A lysine on a target helix, met by both an asparagine and an aspartate of the binder, is the landmark of this site. The target is the archaeal signal recognition particle 19 kDa protein, and the binder is an 89-residue helical miniprotein. All structures and binding effects here come from computed models of the complex, not from measurement.

Target sequence: MRDHSKWVIWPEYLDARRSRKEGRRVPLNLAIPKPTIKEIIKSAKMLDLNPVYVEDKKYPKNWWASKGLVLVDKKASKEKILKMIAQKIRELRST

Starting binder: SLELLILFNLLDDLIDMIMDLFRENPQFRQYADELKEIREKQKAAEEEGTREAVIAIAEELIAHLEKVGDDEDVQHYREFAEAILKMAQ

Computed backbone of the complex, before any changes:
């Protein structure tokens, strides 16, 4: 039953190049162009979310381009966690 | 299982997207109450944690979106629900 203790994070959720219909789940002003799995993992680790990478899984709204997904702990609502990860990536990119 | 975790996360995403669509477009307001009921069933289905529970929610979403009509965005989300159903079957 540990499987439903995780949120699934697709890179498409955070991608400033995508519309909401194309899978973006954060506001455009928090989104990042072309977010990577590596950035999501690093940010989630810094947020103590215990990330797990899963390769070769496709998001249905963008299955032709997906590079996989990241599992993170359900420490808050999915919306809040997505915004926190996006913000952390923006911070990492600005250094 | 990883597959069930992914499927339940996709259902959660889809319902959120449909709720946003209905919130942003007043012409769909009359369909919002049934969608809230489907959301509650989806939360219970996640506790059940079975493939059959995923199928049941996906089928309810498809039926609901068919009642809403042929709007381009509604049809797009119905196709998403059908993809989830296919993955669960």
């Amino acid at each position: 039953m540990r499987d439903h203790s995780k949120w699934v994070i697709w890179p498409e959720y955070l991608d400033a190049r995508r519309s909401r219909k194309e899978g973006r789940r954060v506001p455009l002003n928090l989104a990042i162009p072309k977010p990577t799995i590596k950035e999501i993992i690093k940010s989630a680790k810094m947020l103590d979310l215990n990330p797990v990478y899963v390769e070769d899984k496709k998001y249905p709204k963008n299955w032709w381009a997906s590079k996989g997904l990241v599992l993170v702990d359900k420490k808050a609502s999915k919306e809040k966690i997505l915004k926190m990860i996006a913000q952390k990536i923006r911070e990492l990119r600005s250094t | 299982s990883l597959e069930l975790l992914i499927l339940f996360n996709l259902l959660d995403d889809l319902i959120d997207m449909i709720m946003d669509l209905f919130r942003e477009n007043p012409q769909f307001r009359q369909y919002a109450d049934e969608l809230k009921e489907i959301r509650e069933k989806q939360k219970a289905a996640e506790e059940e944690g079975t493939r059959e529970a995923v199928i049941a929610i996906a089928e309810e979403l498809i039926a609901h979106l068919e009642k809403v009509g042929d709007d381009e965005d509604v049809q797009h989300y119905r196709e998403f629900a059908e993809a989830i159903l296919k993955m669960a079957q």

Binder helix 1 supplies most of the starting interface. Its L5 and I6 meet the target's L71 and L69, its N9 and D13 share the target's K78, and its D16 and D20 pair with the target's R25 and R20. Every substitution is in the binder, and each mutant is built on and compared with the current lead, initially the starting design.

The first mutant is E46Q+F80W. Binder E46, in helix 2, forms a salt bridge with target K74, while F80, in helix 4, has no lasting contact. The predicted effect is neutral. The glutamine only grazes target H4 and K74, and the tryptophan reaches target W63 and W64. Either both changes matter little or they cancel.

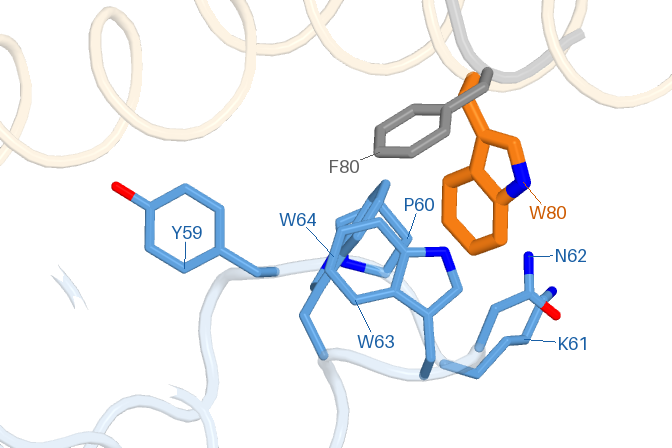
F80W beside target Y59, P60, W63 and W64, with the old side chain gray, the new one orange and target residues blue. Each close-up shows one of several predicted models, with close polar atoms joined by dashes; a bond that most other predictions lack is treated as absent in the text.

L10Y+D13P alters the middle of helix 1, where binder L10 brushes target W10, and D13 hydrogen-bonds to target Y13 and pairs with R25 and K78. Here the predicted effect is negative. The tyrosine lies against target W10, Y59, W64 and A65 and hydrogen-bonds to D56 and N62, while the proline touches target Y13 and W64. The binder shifts, losing its N9 bond to the target's V8 backbone. Proline lacks both a charge and a backbone NH and may strain the helix, although either substitution could be responsible.

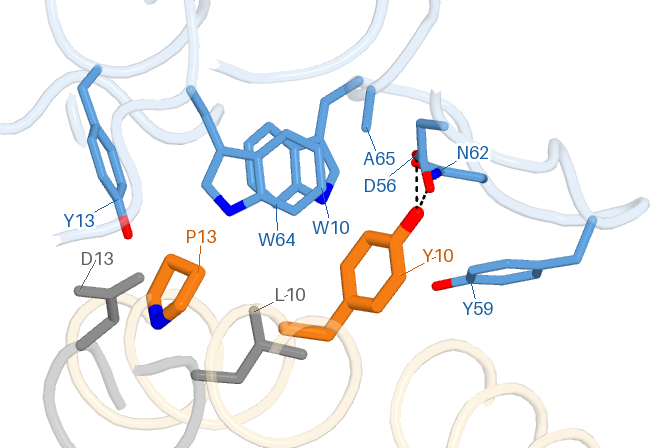
L10Y+D13P among target W10, Y13, D56, Y59, N62 and W64.

N9F replaces a helix 1 asparagine that hydrogen-bonds to the target's V8 backbone and K78. The predicted effect is strongly negative, and the binder can no longer be placed reliably. A phenyl ring can make neither bond and is probably too bulky this close to the target's strand.

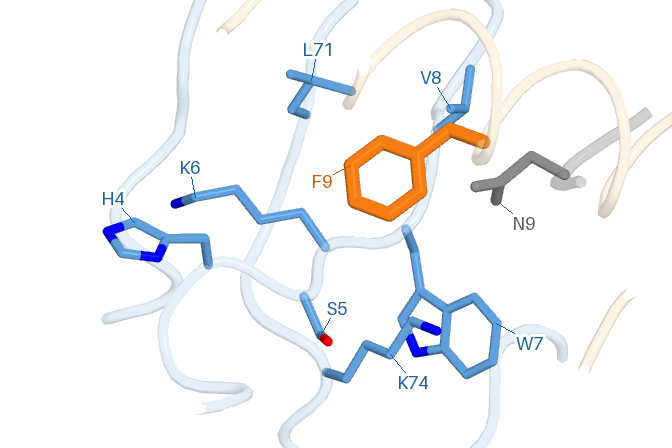
N9F near target K6, W7 and V8.

In helix 4, E72S shortens a glutamate that only skims target K21. The prediction is essentially unchanged. The serine stays clear of the target, suggesting that the glancing contact contributes little.

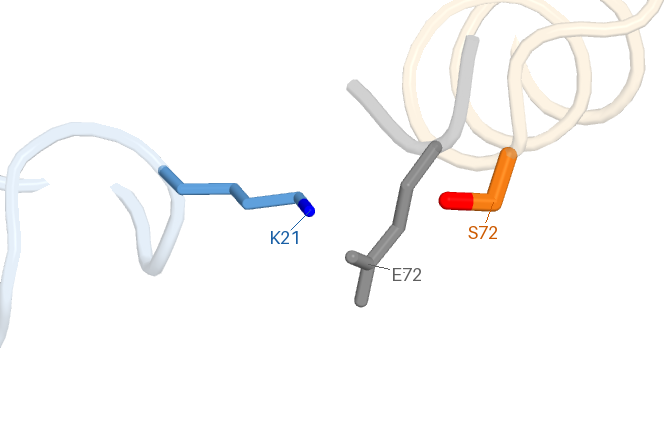
E72S near target K21.

L5Y+I6F puts aromatic rings early in helix 1, where binder L5 touches target D3, K6 and L71, and I6 touches target L69. For this pair the predicted effect is negative. The tyrosine meets target H4 and V8 and bonds to the K6 backbone, while the phenylalanine meets target W10 and K57. Binder N9 trades its earlier hydrogen bonds for one to target W10, and binder D16 loses target R25. Together, the rings may be too large to preserve the helix's fit.

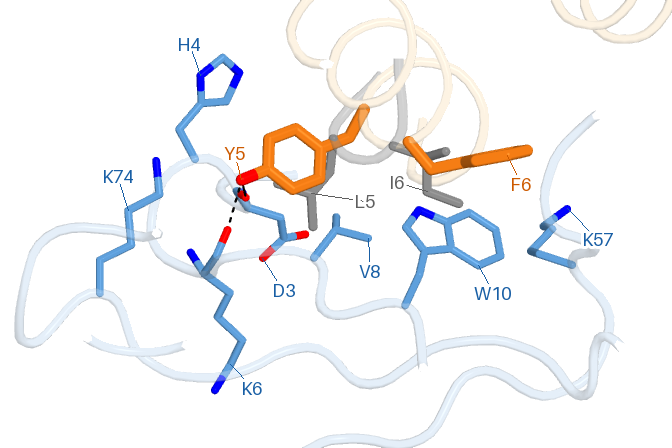
L5Y+I6F with target H4, K6, V8, W10 and K57.

F80W is next tested alone, at a position lacking any persistent contact. Its predicted effect is neutral. The indole again rests on target W63 and W64, so added aromatic contact need not bring a gain. This also suggests that E46Q was roughly neutral.

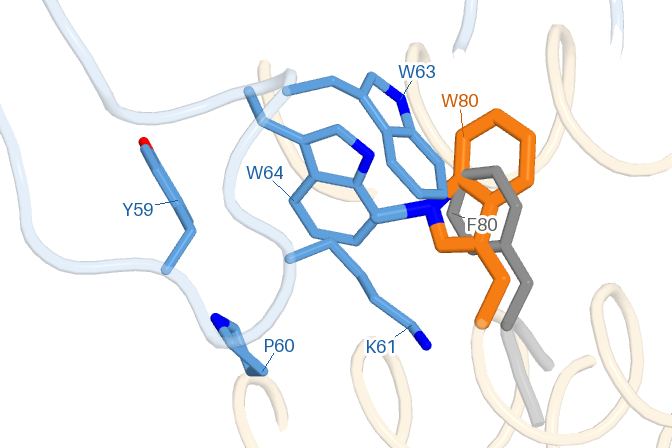
F80W alongside target Y59, P60, W63 and W64.

L5I moves the branch point of the side chain that lies against target D3, K6 and L71. No appreciable effect is predicted. The isoleucine makes only light contact with target K6, V8 and L71, while binder E79 gains a salt bridge to target K61. Snug packing here appears dispensable, or is offset by that bridge.

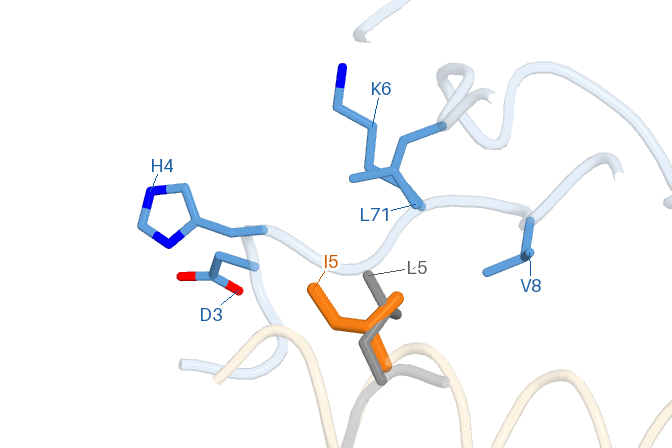
L5I near target K6, V8 and L71.

D16E+E46T changes the binder's salt-bridge partners for target R25 and K74, respectively. The predicted effect is again neutral. The longer glutamate still touches target R25, but without the bridge, and approaches the like charge of the target's E79. The threonine scarcely reaches target K74. Neither ion pair seems essential, perhaps because water competes for exposed charges.

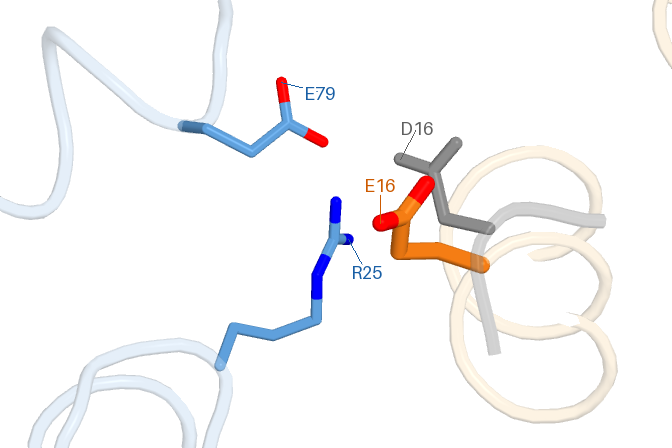
D16E near target R25 and E79.

L5Y alone enlarges the leucine beside target D3, K6 and L71. It comes out neutral in the prediction. The tyrosine bonds to the target's K6 backbone and leans on V8. The binder repositions, its I6 and N9 engaging target W10 as N9 gives up its original hydrogen bonds. The comparison suggests that I6F, alone or in combination, caused the earlier setback.

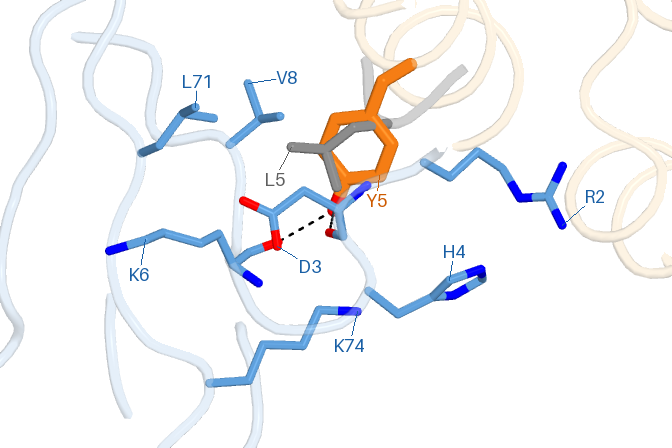
L5Y with target K6, V8 and L71.

D13Y+E72Q removes the binder aspartate that engages target Y13, R25 and K78, along with the glutamate near target K21. The predicted effect is negligible. In a shifted complex, the new tyrosine spreads over target W10, Y13, G23, R25 and W64 and hydrogen-bonds to the G23 backbone, while the glutamine makes no regular contact. Broad packing plus a hydrogen bond may compensate for the lost charge.

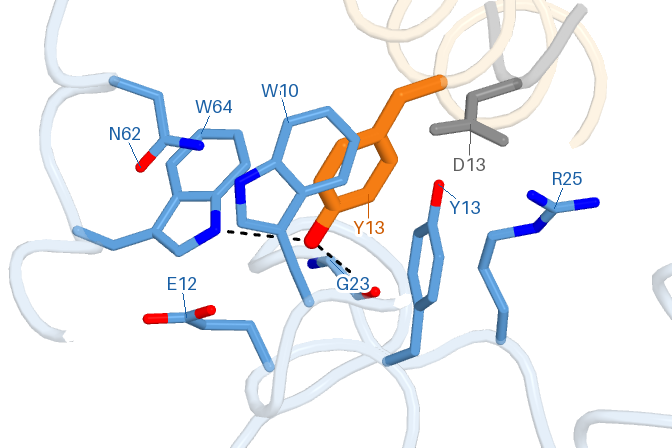
D13Y among target W10, Y13, G23, R25 and W64.

A83E changes a helix 4 alanine that stands clear of the target. The predicted effect is positive, and this mutant becomes the current lead. The glutamate rests against target P60. Binder N9 exchanges its earlier hydrogen bonds for ones to target W10 and Y13, and binder D13 loses its bridge to target K78. Extra reach and a negative charge near target K61 may help, though no salt bridge from E83 appears.

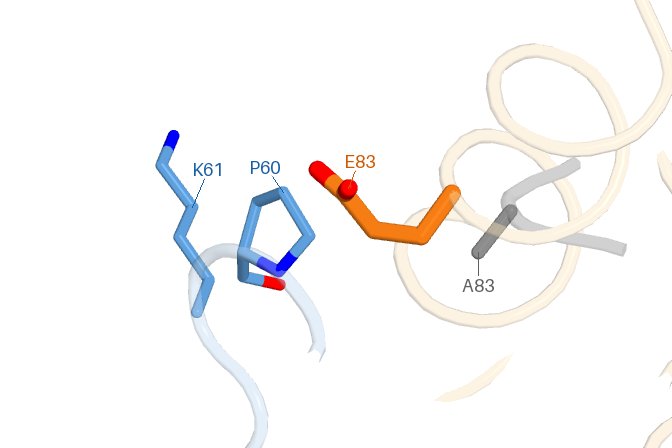
A83E beside target P60 and K61.

S1K+M17W follows. In the current lead, binder S1 has no stable partner and M17, in helix 1, touches target W63. The predicted effect is negative. The lysine just reaches target H4, and the tryptophan lies on target G23 instead of W63. Bulk at position 17, or added positive charge facing a basic surface, could be the cost, but the two are not separated.

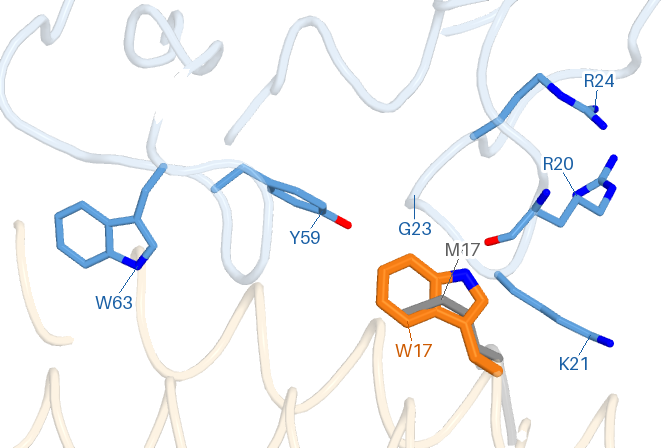
M17W near target R20, K21, G23 and W63.

L5Y is now made in the A83E background, where binder L5 contacts target V8. This time the predicted effect is negative. The tyrosine touches target H4 and V8 and again bonds to the K6 backbone, but binder H76 loses contact with target K21. A ring tolerated in one background may be harder to accommodate once the helices sit differently.

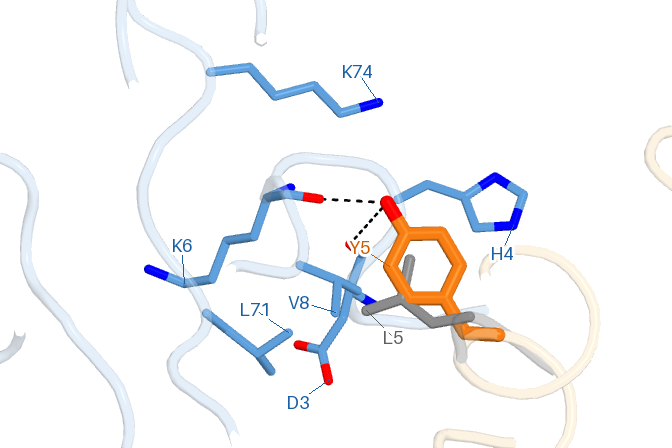
L5Y near target H4, K6 and V8.

D13M+F80M introduces methionine where binder D13 engages target Y13 and R25, and where F80 now rests on target W63 and W64. A large negative effect is predicted. M13 touches target W10, Y13 and W64, and M80 retains only target W63. Binder D16 also loses target R25, and binder H76 loses target K21. Unlike aspartate or tyrosine, methionine offers no good hydrogen bond at position 13, but the missing ring at 80 may matter too.

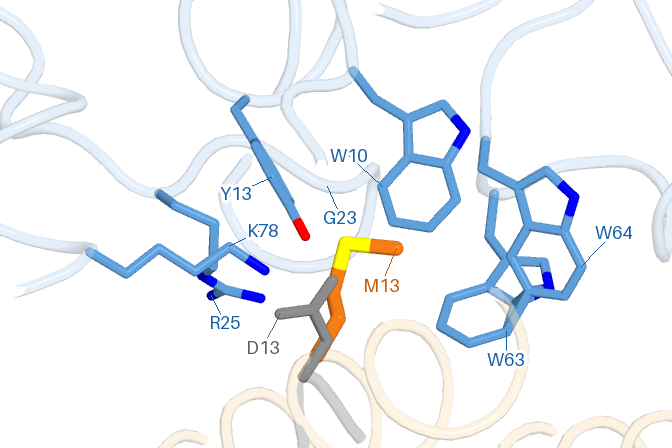
D13M among target W10, Y13, R25, W64 and K78.

D12F+A32I alters positions in helices 1 and 2, neither in regular contact with the target. The predicted effect is positive, and both substitutions join A83E in the current lead. The phenylalanine settles against target W7 and K78, while the isoleucine remains off the interface. The binder moves, and its N9 regains hydrogen bonds to the target's V8 backbone and K78. A ring covering tryptophan and the lysine's hydrocarbon stem is a plausible source of the gain, but A32I may contribute through the fold.

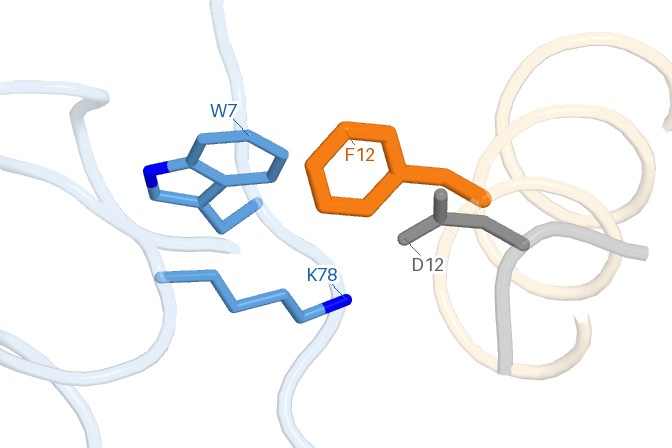
D12F beside target W7 and K78.

R29Q+H64F changes residues of helices 2 and 3 that lie away from the target. The prediction hardly moves. Neither new side chain reaches the interface, which probably explains the indifference.

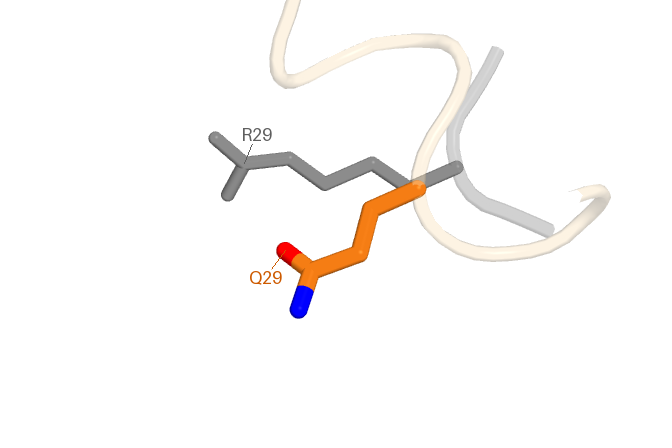
R29Q, with no target residue close enough to be drawn.

R29Q+Y77W combines the same remote substitution with one in helix 4, where binder Y77 lightly touches target R20 and K21. The predicted effect is positive, and both substitutions enter the current lead. The tryptophan lies firmly against target K21, although binder L10 loses target Y59 and binder E83 loses target P60. The glutamine still touches no target residue. An indole suits a lysine's long chain and charge, so Y77W is the likelier contributor, though it is not tested alone.

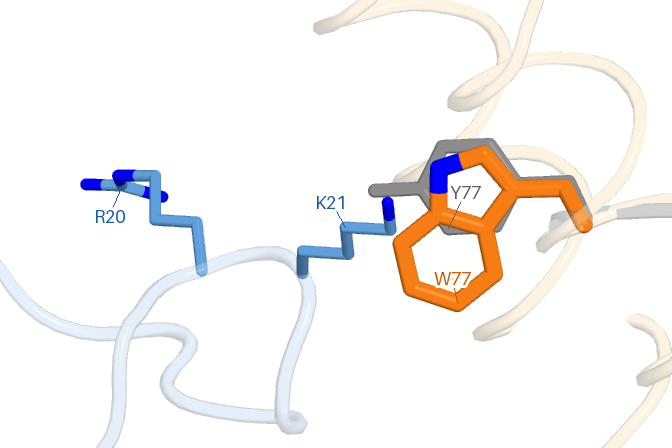
Y77W beside target R20 and K21.

L2F+E79W replaces binder L2, which contacts target V54, and binder E79, which pairs with target K61. The predicted effect is sharply negative. The phenylalanine touches target V54 and K57, and the tryptophan meets target N62 and W63, forfeiting the salt bridge. Binder I6 also leaves target L69. Lost charge pairing and crowding at the start of helix 1 are both possible causes.

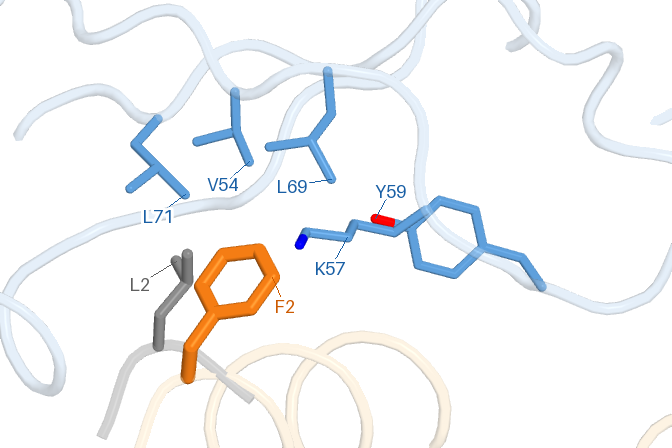
L2F near target V54, K57, L69 and L71.

The best design overall carries D12F+R29Q+A32I+Y77W+A83E. Its predicted improvement over the start is large, and its interface is modelled with confidence.

Final binder: SLELLILFNLLFDLIDMIMDLFRENPQFQQYIDELKEIREKQKAAEEEGTREAVIAIAEELIAHLEKVGDDEDVQHWREFAEEILKMAQ

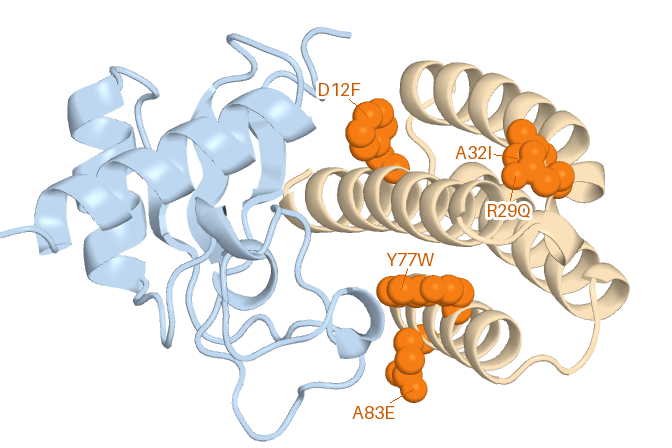
The final complex, with the target pale blue, the binder pale orange and side chains that differ from the start shown as orange spheres.

Against this target, the predictions favor a helix 1 with aliphatic residues at binder positions 2, 5 and 6, covering target V54, L71 and L69. Binder N9 provides small, polar hydrogen bonding to the target's strand backbone and K78, with F12 alongside on target W7 and K78. Binder position 13 appears to want a hydrogen-bonding side chain: aspartate serves target Y13, R25 and K78, and tyrosine is tolerated.

In helix 4, the favored arrangement surrounds target K21 with binder E72, D73, H76 and W77, sets binder F80 on target Y59 and P60, and pairs binder E79 with target K61. Glutamate at binder position 83 is favored despite having no lasting contact in the final model, while the salt bridges from binder positions 16 and 46 appear optional.

The models argue most clearly against phenylalanine at binder position 9, and against tyrosine at 5 once A83E is present. On the weaker evidence of paired substitutions, they also disfavor proline or methionine at 13, methionine at 80, and large rings at 2, 6, 17 and 79.